# Fitting a nanobody to a basic helical face of an endodeoxyribonuclease

This site on an endodeoxyribonuclease poses a mixed chemical problem: exposed leucine and phenylalanine side chains sit on a helix among arginines and lysines. A binder has to cover a greasy patch while accommodating the positive charges around it. All structures and binding effects described here are computed, and none is measured in a laboratory.

Target sequence: MILELKIETQLVNWNEIAKMCWSSDKNKYGRTKKRQQLFIKHEIRNQIDVENYFGANNTTVYYEWHTSTHLDLGNMTAGEKFLADSINELELWDDDRYIQEIKHKRVVDKENYVIVRIKGAKKK

Starting nanobody (VHH): QLQLVESGGGLVQAGGSLRLSCTASGSTGDMGWFRQGPGKEREFVAVIFPEDGETYYVDSVKGRFTISRDNAKNTLYLQMNSLKSEDTAVYYCAAVDERTFDFAYWGKGTRVTVSS

Modelled complex:
């Protein structure tokens, strides 16, 4: 099974996370993460059904980052953690420990979004 | 049982303004607005987080729409200015369930029609 998800939630980059780590507001990172994951989960729910379940099967996860900005791929991949944790909270797999390979790709586009592709055997 | 009731929708000419209201029947977590245009998926519009007053908007409404909340009245507002025909939709109020931290409560919606 290949599950393809389009996520239009505007994710923080590493520059923004670094600023949060030096902020006097010690809760800023955690609060930002929870708030972004709220929107990510909403978007994922609209794109899945009951058959989109991997269980404990091994997976490969592909992240295709579409950007209209000058941000490099390494900076944009900060959002991977929020995406993976949102998938985990929605229970599309039993645990992210079964991810065997992660791939990232940068694509120049007019809009900013990420395509997430999860490849693995479905669990009944 | 949390109930959300939207009001304030209607017919307005392009460039006009409307103010939507959503009254919650009890205490809520975070609240926001979504919309569904003709033949489209339901999309995020705006959210306000009462803890610090932080807001987020979809890019297409930024600078034109303002979300606000009156916690004493359990009421969420959406001030919509400079309306365009593409803003025509059914607008839904939504609230987050604190246990799942997810948009779980939805109103029935209020229709906004923007004529040219």
């Amino acid at each position: 099974m290949i599950l393809e998800l389009k996520i239009e939630t505007q994710l923080v980059n590493w520059n923004e996370i670094a600023k949060m780590c030096w902020s006097s507001d010690k809760n800023k990172y955690g609060r930002t993460k929870k708030r972004q994951q709220l929107f990510i989960k909403h978007e994922i729910r609209n794109q899945i059904d009951v058959e989109n379940y991997f269980g404990a099967n091994n997976t490969t996860v592909y992240y295709e980052w579409h950007t209209s900005t000058h941000l490099d791929l390494g900076n944009m991949t900060a959002g991977e953690k929020f995406l993976a944790d949102s998938i985990n909270e929605l229970e599309l797999w039993d645990d992210d420990r079964y991810i065997q390979e992660i791939k990232h790709k940068r694509v120049v586009d007019k809009e900013n979004y990420v395509i997430v592709r999860i490849k693995g055997a479905k669990k009944k | 049982q949390l109930q959300l009731v939207e009001s304030g929708g209607g017919l307005v000419q392009a460039g006009g303004s409307l103010r939507l209201s959503c009254t919650a029947s009890g205490s809520t977590g975070d609240m926001g607005w979504f919309r569904q245009g003709p033949g489209k998926e339901r999309e995020f519009v705006a959210v306000i987080f009462p803890e610090d007053g932080e807001t987020y908007y979809v890019d297409s409404v930024k600078g034109r729409f303002t979300i606000s909340r009156d916690n004493a009245k359990n009421t969420l507002y959406l001030q919509m200015n400079s309306l365009k025909s593409e803003d025509t939709a059914v607008y839904y109020c939504a609230a987050v369930d604190e246990r799942t931290f997810d948009f779980a409560y939805w109103g029935k919606g209020t229709r906004v029609t923007v004529s040219s």

Numbering is sequential along each chain, not by an antibody scheme. Every change is in the nanobody, and each mutant is built on and compared with the baseline, the best design so far.

## CDR3 against the middle of the helix

The first mutant changes Phe103 to His, replacing a CDR3 ring that rests on target Leu38 and Phe39. It scores far below the baseline, and no reliable complex is modelled. The smaller, more polar imidazole is probably a poor cover for two hydrophobic side chains.

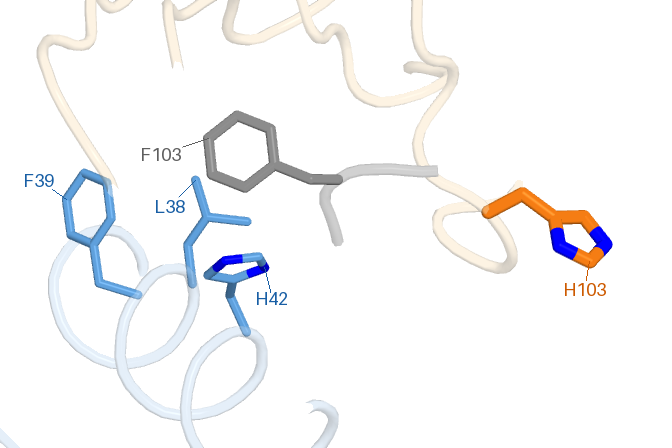
Phe103 to His on the earlier pose, with the old side chain gray, the new one orange, and target Leu38, Phe39 and His42 blue. Throughout, dashed lines are the polar contacts of just the one model drawn; the text follows the consensus of the predictions, so the two can differ.

Next is Phe101 to Asn. The phenylalanine lies against target Lys34 and Leu38, while its backbone hydrogen-bonds to target Lys41. The change is predicted to be advantageous and enters the baseline. Asn101 keeps both lysine contacts and adds a hydrogen bond to the backbone of target Lys34, which plausibly outweighs the lost ring.

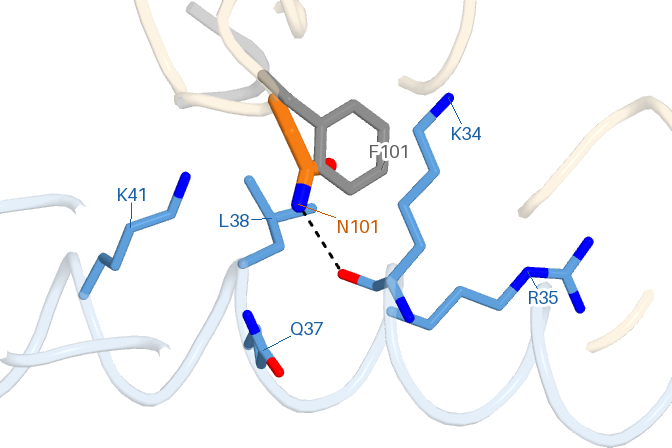
Phe101 to Asn, with target Lys34, Arg35, Gln37, Leu38 and Lys41.

Asn101 to Leu swaps the amide bonded to target Lys34 for a hydrocarbon of similar size. This mutant scores below the baseline. Leucine retains the other lysine contacts, and nanobody Tyr56 gains contact with target Phe39, but the side-chain hydrogen bond is gone, which is the likely cost.

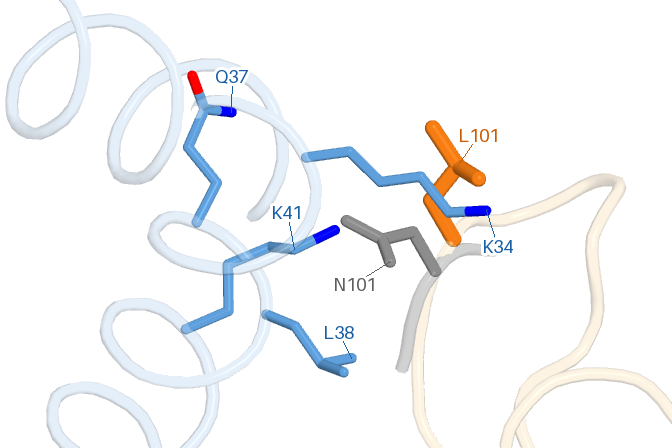
Asn101 to Leu, with target Lys34, Gln37, Leu38 and Lys41.

## The charged flanks and the patch between them

Asp52 to Gly removes CDR2 salt bridges to target Arg31 and Arg35, while Asn101 to Phe removes the amide at target Lys34. The pair is predicted to be severely damaging, with no dependable binding geometry. Because this is simply the starting design with Gly52, losing the aspartate probably matters beyond the return of phenylalanine.

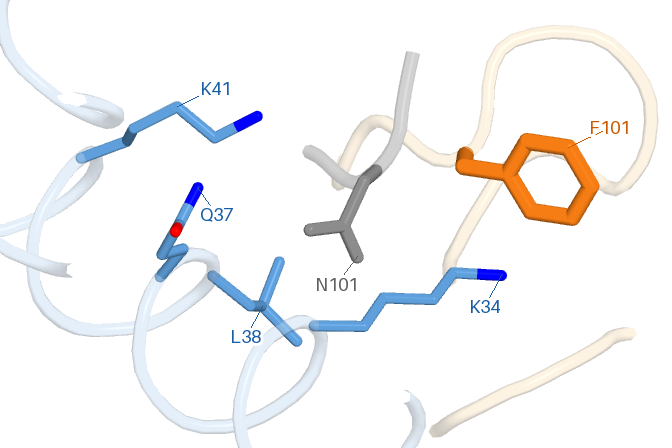
Asn101 to Phe on the earlier pose, with target Lys34, Gln37, Leu38 and Lys41.

Another mutant combines Val47 to Thr, at a framework contact with target Phe39, and Asp52 to Lys, at those same salt bridges. It scores below the baseline. Thr47 still meets Phe39, but Lys52 only grazes target Asp25 and Arg31. Nanobody Glu54 now pairs with Arg31, and nanobody Tyr56 leans on Arg35. A positive charge near arginines is a plausible liability, though the threonine may contribute.

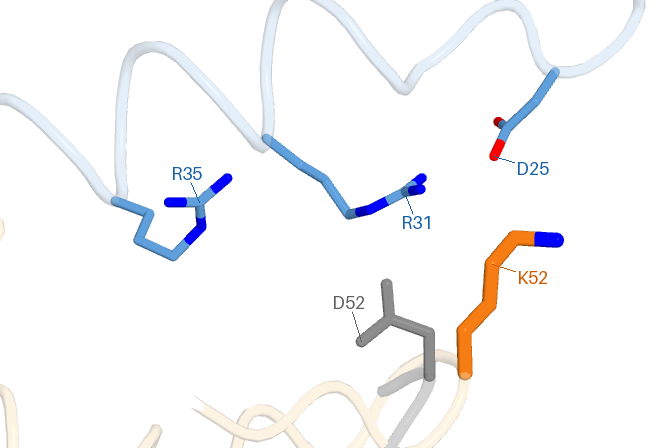
Asp52 to Lys, with target Asp25, Arg31 and Arg35.

Thr100 to Trp comes with Phe103 to Asn. The threonine backbone bonds to target Lys41, and the phenylalanine covers target Leu38 and Phe39. The result falls far below the baseline, without a credible placement. Added bulk, lost hydrophobic cover or both could be responsible.

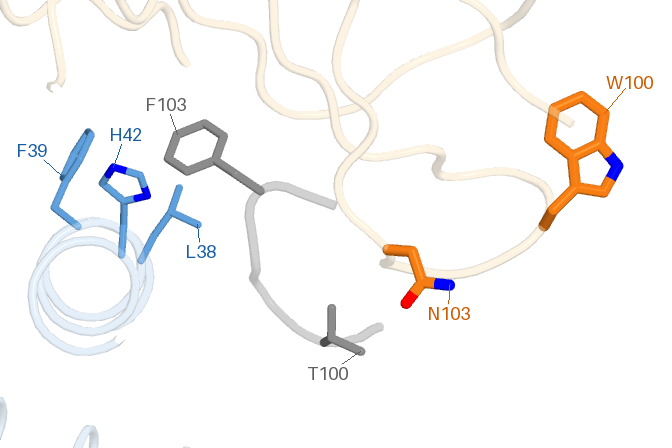
Phe103 to Asn and Thr100 to Trp on the earlier pose, with target Leu38, Phe39 and His42.

Glu54 to Ile and Asp102 to Glu alter the salt-bridge partners of target Arg35 and Arg45, respectively. This mutant scores above the baseline, and both changes carry forward. Ile54 hardly reaches Arg35, whereas Glu102 keeps its bridge and also lies against target Lys41. The longer acid may fit better, but neither change can be credited alone.

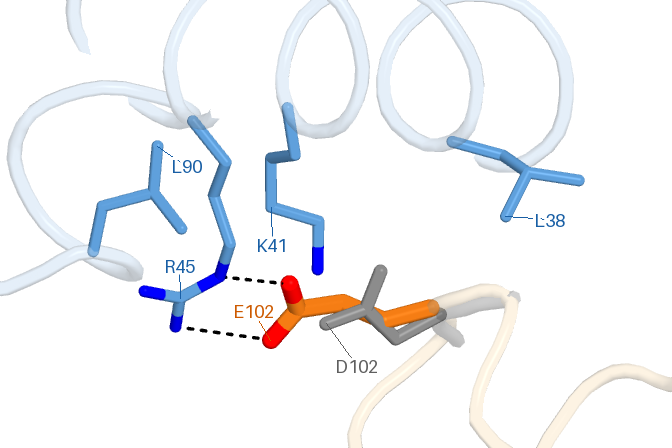
Asp102 to Glu, with target Leu38, Lys41, Arg45 and Leu90.

Phe103 to Leu offers target Leu38 and Phe39 an aliphatic partner in place of the ring. It is predicted to be strongly damaging, leaving the binding mode unresolved. Hydrophobicity alone seems insufficient, so the ring's size and flat shape probably matter.

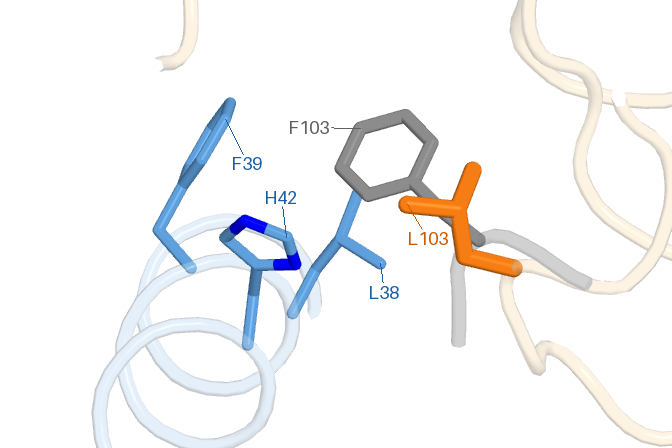
Phe103 to Leu on the earlier pose, with target Leu38, Phe39 and His42.

## Around target Lys34, Arg35 and Lys41

Asn101 to Trp puts an indole where the amide bonds to target Lys34 and, in this baseline, touches target Leu38. The mutant scores far below the baseline and has no trustworthy pose. Tryptophan may be too bulky to sit so near the helix backbone.

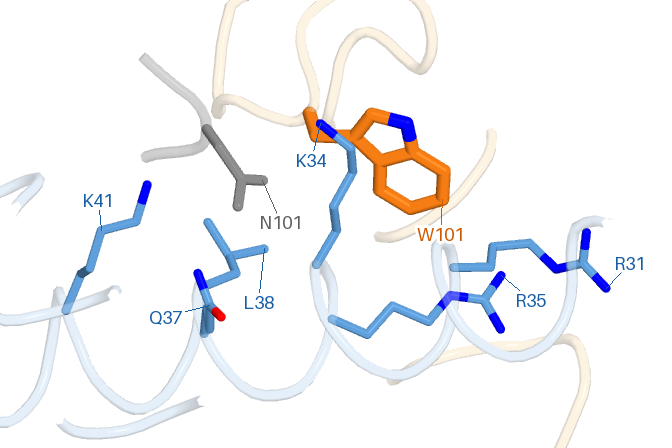
Asn101 to Trp, with target Arg31, Lys34, Arg35, Gln37, Leu38 and Lys41.

Asp52 to Ile with Asn101 to Gly replaces the acid bridging target Arg31 and Arg35 and the amide bonded to target Lys34. Together they are predicted to be very damaging, and no convincing complex emerges. Two polar anchors disappear at once, so their shares cannot be separated.

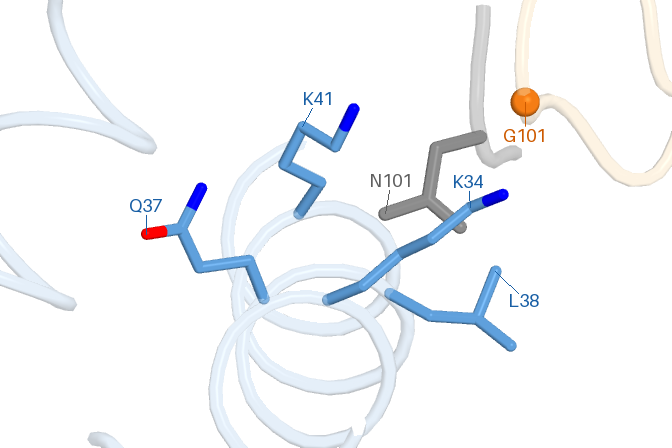
Asn101 to Gly on the earlier pose, with target Lys34, Gln37, Leu38 and Lys41.

Glu102 to Lys reverses the charge that rests by target Lys41 and pairs with target Arg45. This lands far below the baseline, with the nanobody's position uncertain. Repulsion from those basic residues is the natural inference.

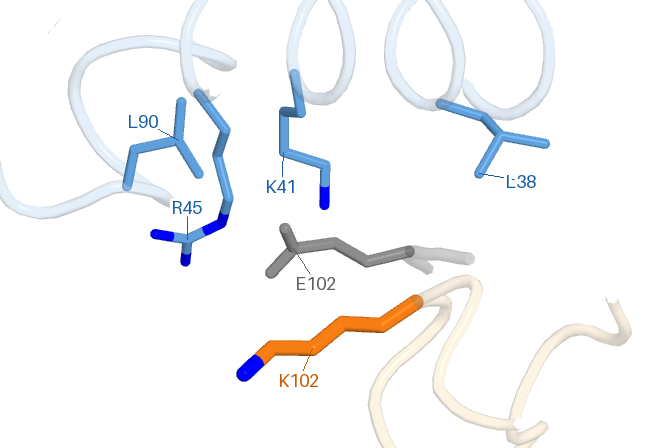
Glu102 to Lys on the earlier pose, with target Leu38, Lys41, Arg45 and Leu90.

Asn101 to Asp turns the amide at the target Lys34 backbone into a similarly shaped carboxylate. It is predicted to be severely damaging and yields no reliable interface. Despite the basic surroundings, this spot probably needs a hydrogen-bond donor for a backbone carbonyl, which aspartate cannot supply.

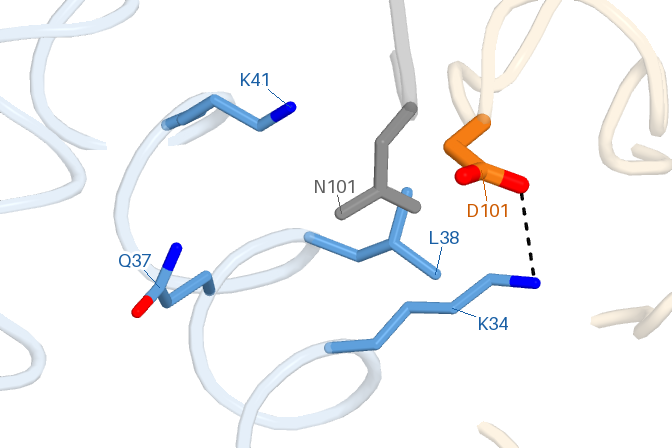
Asn101 to Asp, with target Lys34, Gln37, Leu38 and Lys41.

Phe49 to Trp enlarges a ring lying on target Arg35, while Phe103 to Asp replaces the one over target Leu38 and Phe39. The mutant scores far below the baseline, with no settled pose. Charge on the hydrophobic patch could explain this, and the effect of Trp49 alone is unknown.

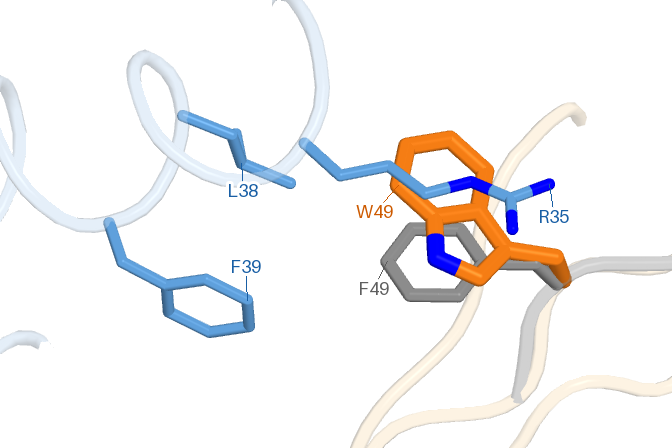
Phe49 to Trp on the earlier pose, with target Arg35, Leu38 and Phe39.

Asn101 to Gln extends the side chain bonded to target Lys34 by one methylene. The change is predicted to be highly damaging, and the complex cannot be placed with confidence. Reach appears to matter as much as chemistry, since a longer amide may overshoot its partner.

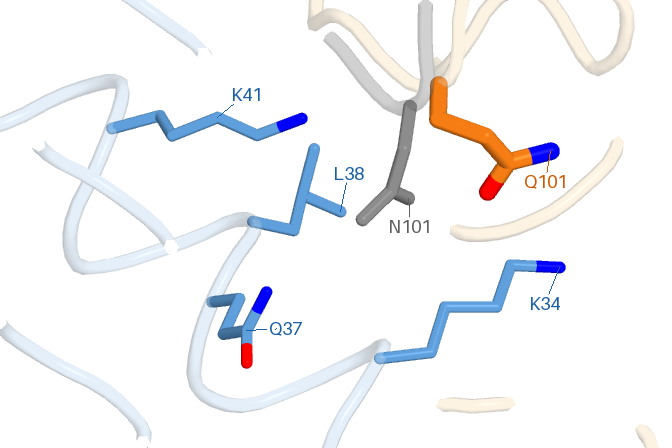
Asn101 to Gln, with target Lys34, Gln37, Leu38 and Lys41.

## The loops and the neighbouring framework

Pro50 to Lys changes a CDR2 residue that has no consistent target contact. It scores above the baseline and is kept. Lys50 makes no lasting contact either, so the contacts do not explain the gain.

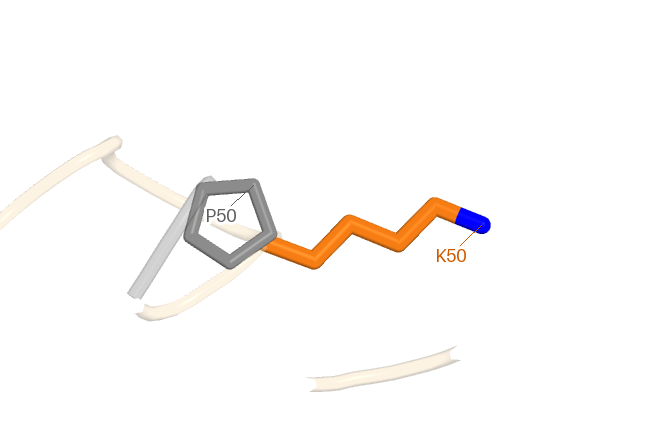
Pro50 to Lys, with no target residue near enough to draw.

Asn101 to Phe and Glu102 to Asp restore two starting residues where the baseline engages target Lys34, Leu38, Lys41 and Arg45. The combination scores below the baseline, and the nanobody shifts. Phe101 touches only Lys34, while Asp102 pairs with Lys41, bonds to target His42 and sits near the like charge of target Glu89. Nanobody Val47, Val96 and Thr100 lose contacts as its Phe44 and Phe49 gain some, apparently an unequal trade.

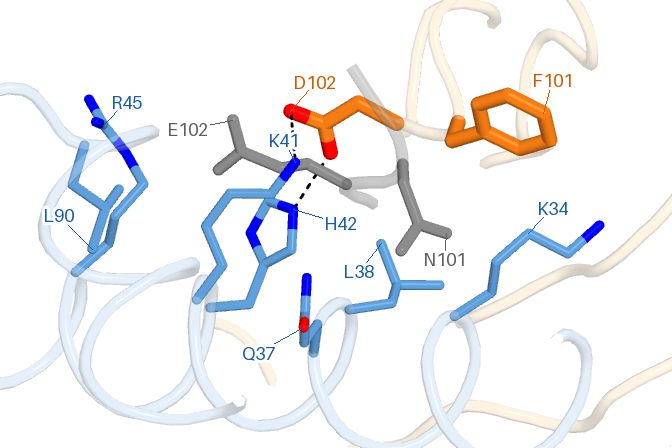
Glu102 to Asp and Asn101 to Phe, with target Lys34, Gln37, Leu38, Lys41, His42, Arg45 and Leu90.

Asn101 to Tyr brings a phenol to the position contacting target Lys34, Leu38 and Lys41. It is predicted to be damaging. The ring lies across target Lys34, Arg35 and Leu38 in a shifted pose. Nanobody Phe44 and Tyr56 gain contacts, but Asp52, Val96 and Thr100 lose their links to target Arg31, Leu38 and Lys41, respectively. Broader packing seems not to replace the asparagine's hydrogen bond.

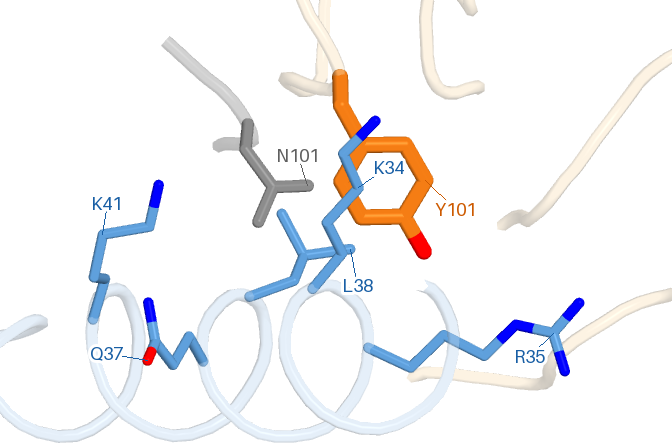
Asn101 to Tyr, with target Lys34, Arg35, Gln37, Leu38 and Lys41.

Val47 to Arg lengthens and charges a framework side chain touching target Phe39. This mutant scores far below the baseline and lacks a dependable pose. Arginine probably suits neither the hydrophobic contact nor the positive charge of nearby target Arg35.

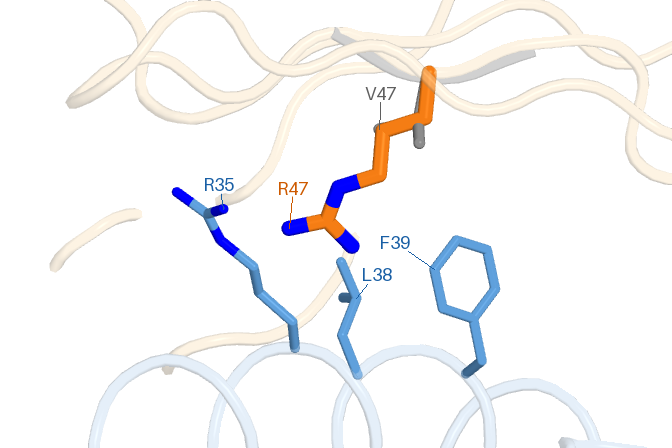
Val47 to Arg on the earlier pose, with target Arg35, Leu38 and Phe39.

## The whole interface

The best design carries Pro50 to Lys, Glu54 to Ile, Phe101 to Asn and Asp102 to Glu. It scores far above the start, and its interface is predicted with confidence.

Final nanobody: QLQLVESGGGLVQAGGSLRLSCTASGSTGDMGWFRQGPGKEREFVAVIFKEDGITYYVDSVKGRFTISRDNAKNTLYLQMNSLKSEDTAVYYCAAVDERTNEFAYWGKGTRVTVSS

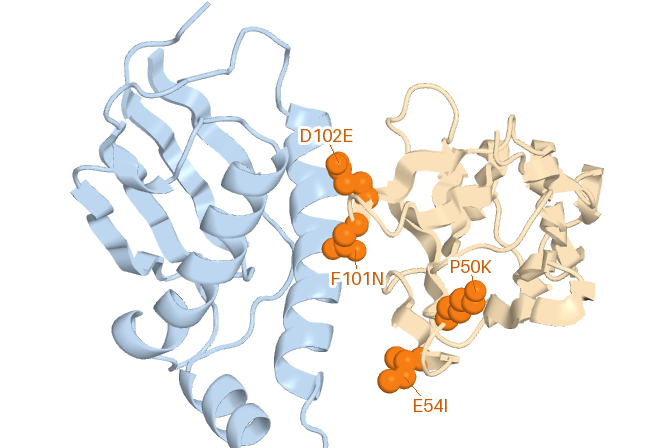
The final complex, with the target pale blue, the nanobody pale orange and side chains that differ from the start as orange spheres.

The predictions favor a hydrophobic centre with acidic flanks. Nanobody Phe103 covers target Leu38, Phe39 and His42, supported by nanobody Phe34, Phe44, Val47, Val96 and Trp106. On one flank, Glu51 and Asp52 pair with target Arg31, while Asp52 and Phe49 engage target Arg35. On the other, an acid at position 102 meets target Arg45. Position 101 does best with asparagine, a short, neutral donor to the target Lys34 backbone, while the backbones of residues 100 and 101 hold target Lys41.

The same predictions argue against smaller or polar replacements for Phe103, removing the acid at 52, placing positive charge at 47 or 102, and making 101 longer, bulkier, nonpolar or acidic.